Designing a nanobody against amicyanin

The target is amicyanin from Nocardiaceae: MKALGLLAALSITLAATACSTSTTPAAPAEPAAENQVTVADRMFTPQSLTITAGETVTWVFADRAMAHNVVADDKSFRSELMQSGQFTHTFDTAGTYTYHCTPHPDMTATIIVEP

The starting nanobody, numbered sequentially along its chain, is: QVQLQESGGGLVQPGGSLRLSCAASGSIFKLWSAGWYRQDPGKGRELVALIINEDEKFYAGSVKGRFTISRDNAKNTVYLEMSSLKPEDTAVYYCNAFLRLRSGGYESFWGQGTQVTVSS

Predicted starting complex, target first:
């Protein structure tokens, strides 16, 4: 009576796993801090920011080579000249607010305030 | 053609004083803003002082209280008065200015640099 055993030759599955493709599909840039503008490299980043009336914008100065300021074209807000640190302004009224850096006339940006 | 020309650099003893000048020439309407920058060997240029007008100036922490920036609008010239000079102030000093041109618009210009050497 019956029966011989078996040895199954099992295919080696190389789990080439671990190449965690660091391509996280959502290589999401770190979310920009909400209502934040970076001041560096003769640029405001982002150059256009949309907020809701009553919200506060924070400008973060991060330029060791230059000094900048934040000056509303309508003169409603103005920072000192800074290389580092922060400036904040609260926008209570809906509208479009253009602003610039005084020493660098090519540095311009906009805050859009929605009701 | 627009040019910036620096002058006033030289060799000075520690504790001494120098006055740098930066004169803008050519078809310019207005000197808008200007700054003095310096470059240590092997490093990038760094801001020393910036002027927009007599009420709007900036100084790097390392020179505050020792250096004074000023401008003469009639001459389109920017000055850096340097006092209590230290060996670490040794560098090439460059003028940078934003100029409103007669053709319109603004442009940024650099001078050629002037050497300041503070040594005993």
């Amino acid at each position: 009576m019956k029966a011989l055993g078996l040895l199954a030759a099992l295919s080696i599955t190389l789990a080439a796993t671990a190449c965690s493709t660091s391509t996280t599909p959502a290589a999401p840039a770190e979310p920009a801090a909400e209502n934040q503008v970076t001041v560096a490299d003769r640029m405001f980043t982002p150059q256009s920011l949309t907020i809701t009336a009553g919200e506060t914008v924070t400008w973060v100065f991060a330029d060791r080579a230059m000094a900048h300021n934040v000056v509303a074209d309508d003169k409603s807000f103005r920072s000192e000249l800074m290389q580092s640190g922060q400036f904040t302004h609260t926008f209570d009224t809906a509208g479009t607010y253009t602003y610039h850096c005084t020493p660098h006339p090519d540095m311009t940006a906009t805050i859009i305030v929605e009701p | 053609q627009v040019q910036l020309q620096e002058s006033g650099g030289g060799l000075v003893q520690p504790g001494g004083s120098l006055r740098l000048s930066c004169a803008a020439s050519g078809s310019i309407f207005k000197l808008w803003s200007a700054g003095w920058y310096r470059q240590d060997p092997g490093k990038g240029r760094e801001l020393v002082a910036l002027i927009i007008n007599e009420d709007e100036k900036f100084y790097a922490g390392s020179v505050k209280g020792r250096f004074t920036i000023s401008r003469d609008n009639a001459k389109n010239t920017v000055y850096l008065e340097m006092s209590s000079l230290k060996p670490e102030d040794t560098a090439v000093y460059y003028c940078n200015a934003f100029l409103r041109l007669r053709s319109g618009g603004y442009e940024s210009f650099w001078g050629q640099g002037t050497q300041v050497t503070v040594s005993s």

All structures and binding effects here are computed predictions rather than measurements.

Problem. Each trial is compared with the reference, the best design so far, which at first is the starting nanobody. In the binder's CDR1 loop, Trp32 hydrogen-bonds to the backbone of target Thr102 and rests against Pro105. What is the replacement W32D likely to do to binding?

Solution. It is predicted to diminish binding greatly. Asp32 makes no lasting contact, and the damage spreads: binder Ser33 and Ile52 stop packing against target Pro103, and binder Phe98 leaves target Arg42. A short, charged side chain probably cannot replace a broad ring lying against proline.

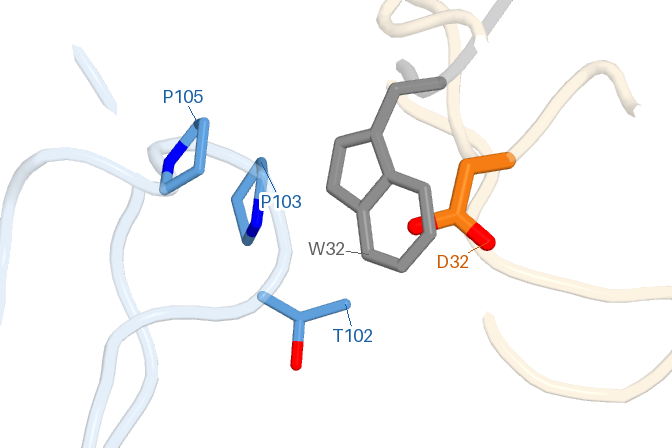
W32D beside target Thr102, Pro103 and Pro105, with the old side chain gray, the new one orange and target residues blue. In every panel, a dashed line is a polar contact in that particular model; the description keeps to bonds found in a majority of the models.

Problem. Binder Ser108, in CDR3, only grazes target Arg42. Does the S108R variant lose affinity for the target?

Solution. Yes, a large loss is predicted. The variant cannot be placed reliably on the target, so its contacts are unknown. Repulsion between the new arginine and target Arg42 is a plausible cause.

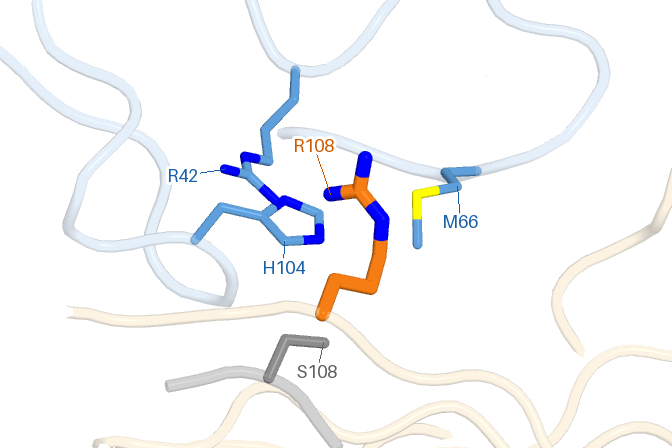
S108R with target Arg42, Met66 and His104.

Problem. Binder Phe58, in CDR2, lies against target Ala67, Leu81 and Gln83. Does F58L bring about stronger binding than that of the reference?

Solution. No, predicted binding weakens. Leu58 keeps only target Leu81, and the binder shifts. In its framework, Tyr37 takes over target Met66 from Leu47 and hydrogen-bonds to the backbone of target Ala67, while the Arg45 backbone bonds to target Gln83. These gains apparently do not make up for losing the flat ring.

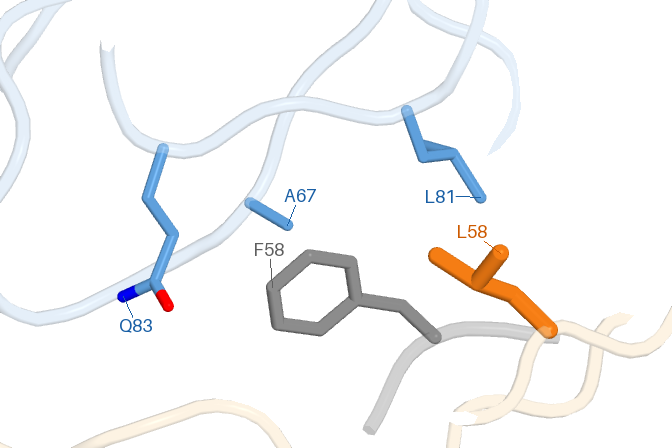
F58L with target Ala67, Leu81 and Gln83.

Problem. In the binder's CDR2, Leu50 and Ile52 both touch target Leu81 and Pro103, and Ile52 also meets target Thr102. Suppose L50F and I52F are introduced together. What happens to binding?

Solution. Modelled binding decreases sharply. Both rings keep the old partners, but the binder moves, gaining the Tyr37 and Arg45 contacts of the previous trial. Binder Ser33, Leu47 and Phe58 lose their packing against target Pro103, Met66 and Ala67, respectively. The added bulk may push neighbors out of place, though this trial cannot apportion the blame.

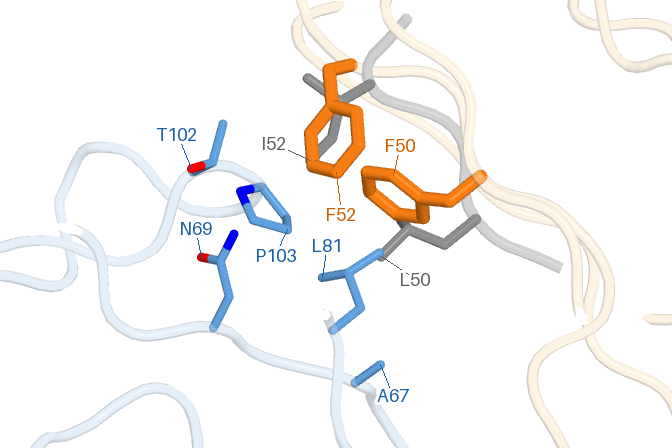
L50F and I52F with target Ala67, Asn69, Leu81, Thr102 and Pro103.

Problem. Binder Ile52 offers a branched hydrocarbon to target Leu81, Thr102 and Pro103. What is I52H, which puts a polar ring there, likely to do to binding?

Solution. Likely little: the prediction is about the same, and the reference stays. His52 touches only target Thr102, while binder Glu56 gains a hydrogen bond and packing with that same threonine. These additions may offset the lost nonpolar contacts.

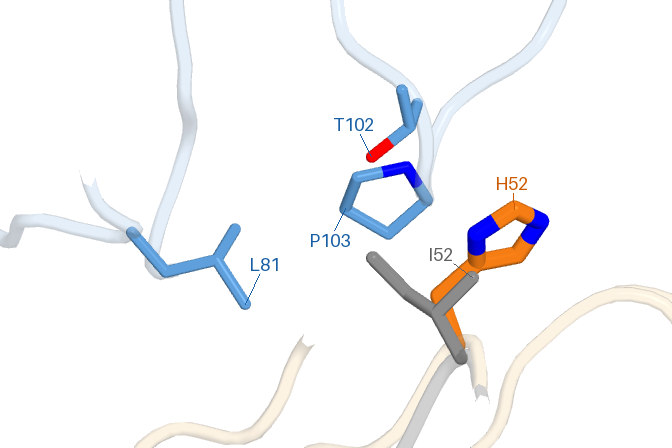
I52H with target Leu81, Thr102 and Pro103.

Problem. Binder Glu56, in CDR2, forms a salt bridge with target Arg78, and binder Tyr106, in CDR3, leans on target Pro105. Does a variant with E56W and Y106V lose affinity?

Solution. Yes, predicted affinity is lost. Trp56 trades the salt bridge for contact with target Leu81, and Val106 merely brushes target Arg42 and Asp106. Binder Tyr37 engages target Met66 and Ala67, and binder Arg45 bonds backbone to backbone with target Arg64, but binder Leu47 and Phe58 shed contacts. Removing the ring from Pro105 may be costly, although neither replacement is isolated here.

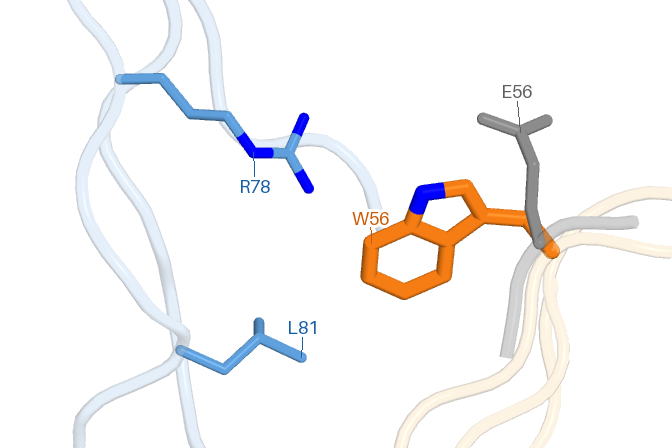
E56W with target Arg78 and Leu81, the old binder laid onto the new pose.

Problem. The replacement I52F now comes alone, enlarging the binder side chain that meets target Leu81, Thr102 and Pro103. Does it bring about stronger binding than that of the reference?

Solution. No, computed binding weakens greatly, and no trustworthy arrangement of the complex emerges. This replacement is therefore harmful even without L50F. Phenylalanine may be too large for a site that tolerates the smaller histidine ring.

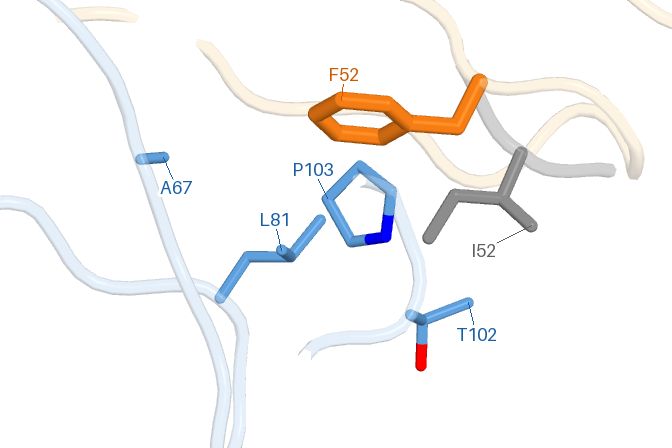
I52F with target Ala67, Leu81, Thr102 and Pro103.

Problem. Suppose I52L is introduced, preserving the size and hydrophobicity of the binder residue facing target Leu81, Thr102 and Pro103. What happens to binding?

Solution. Predicted binding decreases steeply, and the placement is too uncertain for contacts to explain why. Leucine branches farther from the backbone than isoleucine and is not flat like histidine, so exact shape may matter more here than hydrophobicity.

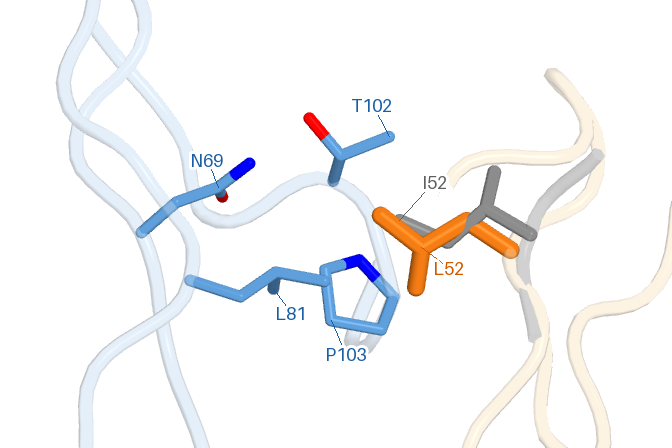
I52L with target Asn69, Leu81, Thr102 and Pro103, the variant laid onto the earlier design's pose.

Problem. Binder Phe98, in CDR3, nestles among target Arg42, His104, Pro105 and Asp106. What is F98S likely to do to binding?

Solution. It is expected to diminish binding. Ser98 has only glancing contact with target Pro103 and Pro105. Serine is probably too short to fill the space that the ring occupies against this target loop.

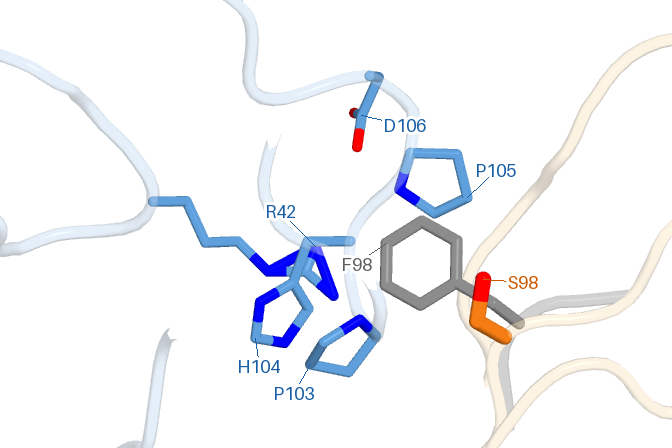
F98S with target Arg42, Pro103, His104, Pro105 and Asp106.

Problem. E56R reverses the charge of binder Glu56, the salt-bridge partner of target Arg78. Does this variant lose affinity?

Solution. No, predicted affinity is roughly preserved, and the reference is unchanged. Arg56 just skims target Thr102. The binder shifts, making the Tyr37 and Arg45 contacts seen with E56W and Y106V, while its Leu47 leaves target Met66 and its Phe58 leaves target Ala67 and Gln83. Either the salt bridge contributes little or the new framework contacts may compensate.

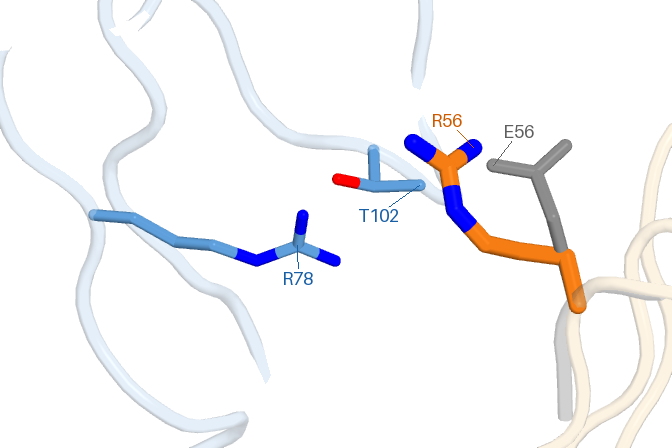
E56R with target Arg78 and Thr102, the old binder laid onto the new pose.

Problem. Binder Leu50 sits against target Leu81 and Pro103. Does L50D bring about stronger binding than that of the reference?

Solution. No, modelled binding is far weaker, with no dependable position for the binder. Burying a carboxylate against these nonpolar side chains would strip away its water without supplying a charged partner, which probably explains the loss.

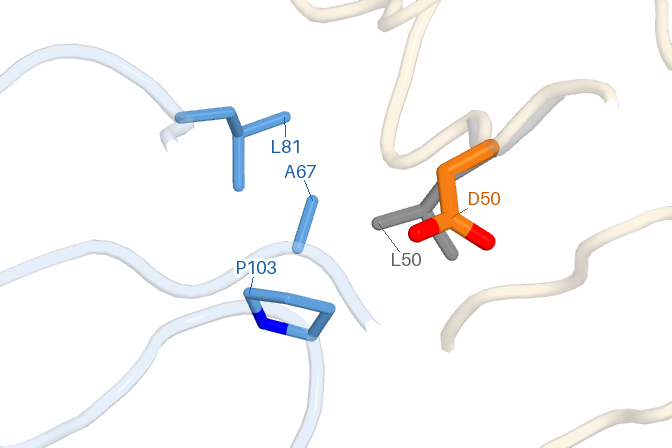
L50D with target Ala67, Leu81 and Pro103.

Problem. Suppose F58H is introduced, putting a smaller, polar ring where binder Phe58 meets target Ala67, Leu81 and Gln83. What happens to binding?

Solution. Predicted binding increases, and F58H is carried forward in the new reference. His58 touches only target Leu81. As the binder shifts, its Trp32 reaches target Pro103, and its Tyr37 replaces Leu47 against target Met66 and bonds to the backbone of target Ala67. Leu58 gives similar contacts yet fares worse, so contacts alone do not explain the gain. A compact, flat, polar ring may suit the shifted arrangement better.

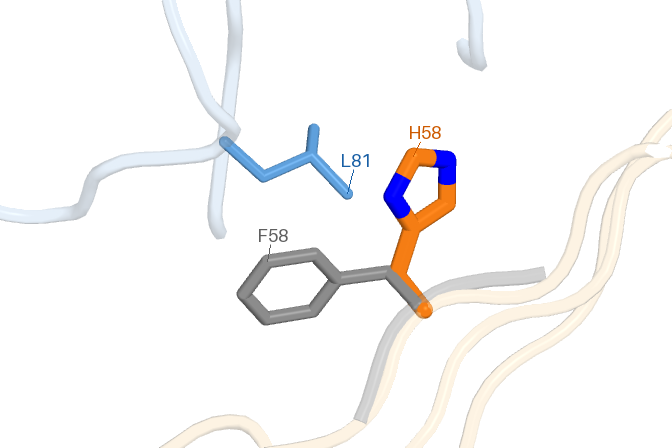
F58H with target Leu81, the old binder laid onto the new pose.

Problem. Binder Trp32 now covers target Pro103 and Pro105 and bonds to the Thr102 backbone, while binder Glu56 pairs with target Arg78. What are W32V and E56R together likely to do to binding?

Solution. They are predicted to diminish it greatly. Val32 retains only target Pro105, and Arg56 brings a positive charge close to target Arg78. Since E56R alone changes little in the starting design, losing the tryptophan is the likelier cause, though repulsion could matter more in this reference.

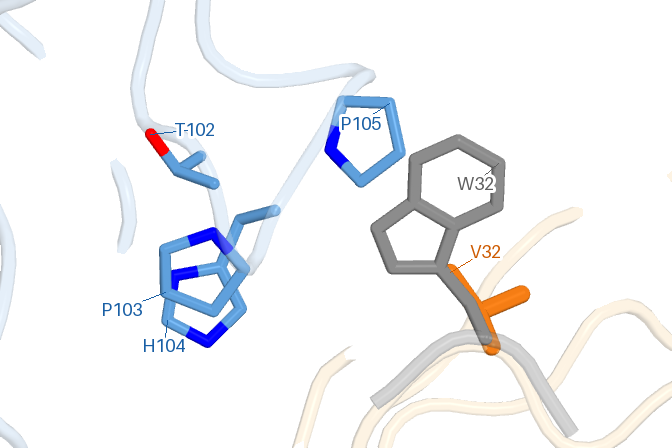
W32V with target Thr102, Pro103, His104 and Pro105.

Problem. Binder Tyr106 lies against target Pro105 and Asp106, and binder Ser108 lightly touches target Arg42 and Met66. Does a variant with Y106W and S108D lose affinity?

Solution. No, it gains predicted affinity, and both replacements join the reference. Trp106 keeps the same partners with a larger ring, while Asp108 forms a salt bridge with target Arg42 and rests against Met66. Charge pairing would fit the poor result of S108R, but neither replacement is tested alone, so the credit belongs to the pair.

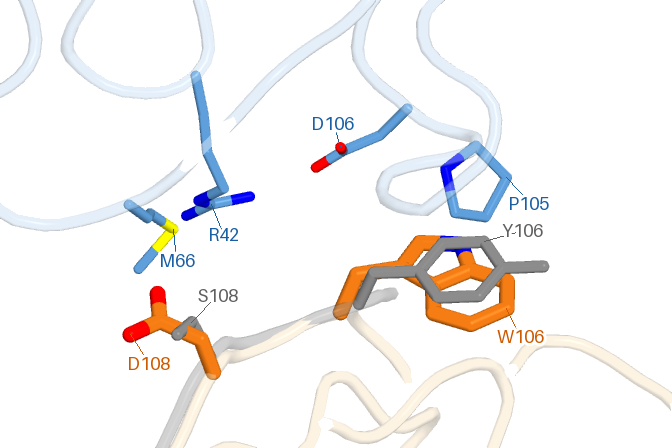
Y106W and S108D with target Arg42, Met66, Pro105 and Asp106.

Problem. Binder Phe98 still contacts target Arg42, His104, Pro105 and Asp106. Does F98W bring about stronger binding than that of the reference?

Solution. No, computed binding weakens. Trp98 reaches target Met66 and loses Pro105, keeping the other partners. Taken with F98S, this suggests a site where a side chain can be too large as well as too small.

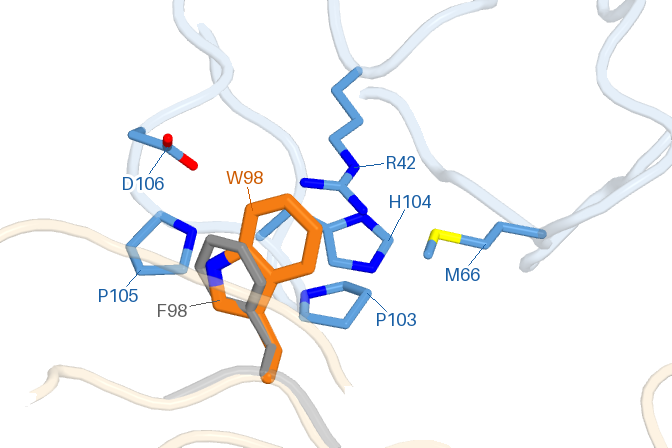
F98W with target Arg42, Met66, Pro103, His104, Pro105 and Asp106.

Problem. In this reference, binder Glu56 has a salt bridge to target Arg78 and a hydrogen bond to Thr102. Suppose E56W is introduced alone. What happens to binding?

Solution. Predicted binding stays about level, so Glu56 is kept. Trp56 lies against target Leu81 and Thr102, perhaps exchanging polar bonds for packing of similar worth. This points toward Y106V as the harmful half of the earlier pair, although the reference has since changed.

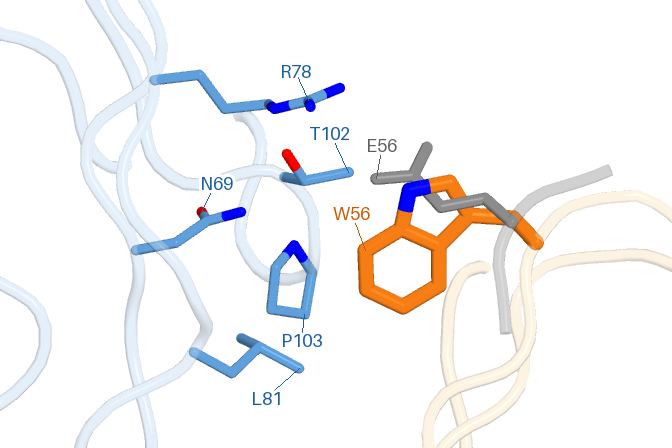
E56W with target Asn69, Arg78, Leu81, Thr102 and Pro103.

Problem. F98H puts an imidazole ring where binder Phe98 meets target Arg42, His104, Pro105 and Asp106. What is it likely to do to binding?

Solution. It is predicted to enhance binding, and it is kept. His98 stays against target His104 and hydrogen-bonds to Asp106, giving up the other contacts. Binder Arg45 gains target Ala65, and binder Asp108 moves its packing from target Met66 to Arg42. Histidine probably suits this polar patch by offering a hydrogen bond from a moderately sized ring, a combination that serine and tryptophan lack.

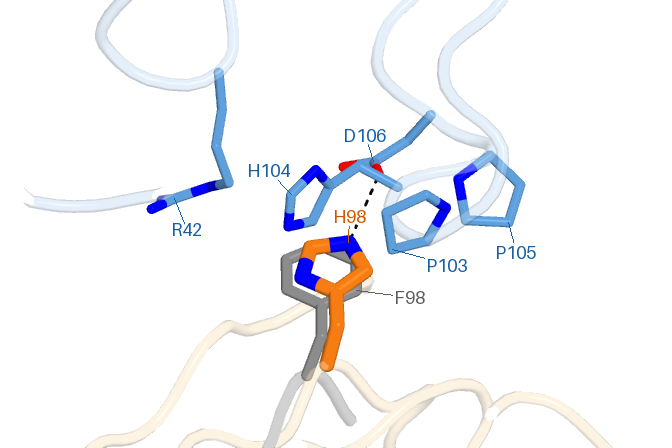
F98H with target Arg42, Pro103, His104, Pro105 and Asp106.

The best design overall carries F58H, F98H, Y106W and S108D. It is predicted to bind far better than the start, with a confidently modelled interface.

Its sequence is: QVQLQESGGGLVQPGGSLRLSCAASGSIFKLWSAGWYRQDPGKGRELVALIINEDEKHYAGSVKGRFTISRDNAKNTVYLEMSSLKPEDTAVYYCNAHLRLRSGGWEDFWGQGTQVTVSS

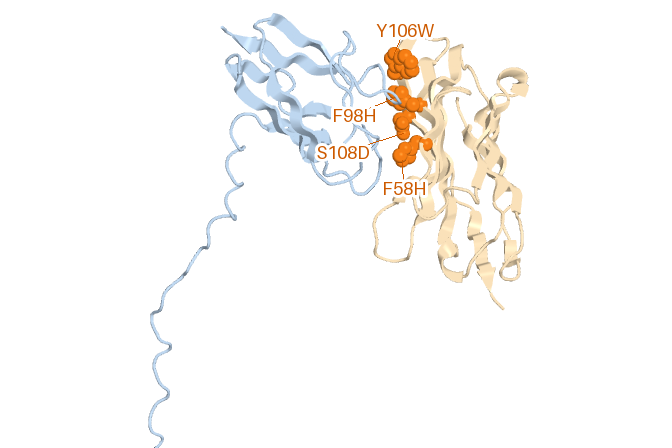
The whole final complex, with the target pale blue, the binder pale orange and side chains that differ from the start as orange spheres.

The predictions favor a binder that covers the target loop from Thr102 to Asp106. Binder Trp32 and Ser33 supply proline packing and hydrogen bonds to its backbone, while nonpolar Leu50 spans target Leu81 and Pro103. Binder position 52 suits isoleucine and tolerates histidine. Compact polar rings are favored at binder positions 58 and 98, facing target Leu81 and the His104 and Asp106 pair, respectively. Binder Trp106 and Asp108 are favored together, setting a broad ring on target Pro105 and a negative charge beside target Arg42. The binder's framework residues Tyr37, Arg45, Leu47 and Trp110, never varied here, meet target Arg64 to Ala67 and Gln83.

Binder position 56 is permissive despite its salt bridge. Elsewhere on the binder, the predictions argue against small side chains at 32, a negative charge at 50, leucine or phenylalanine at 52, leucine at 58, very small or very large residues at 98, and a positive charge at 108.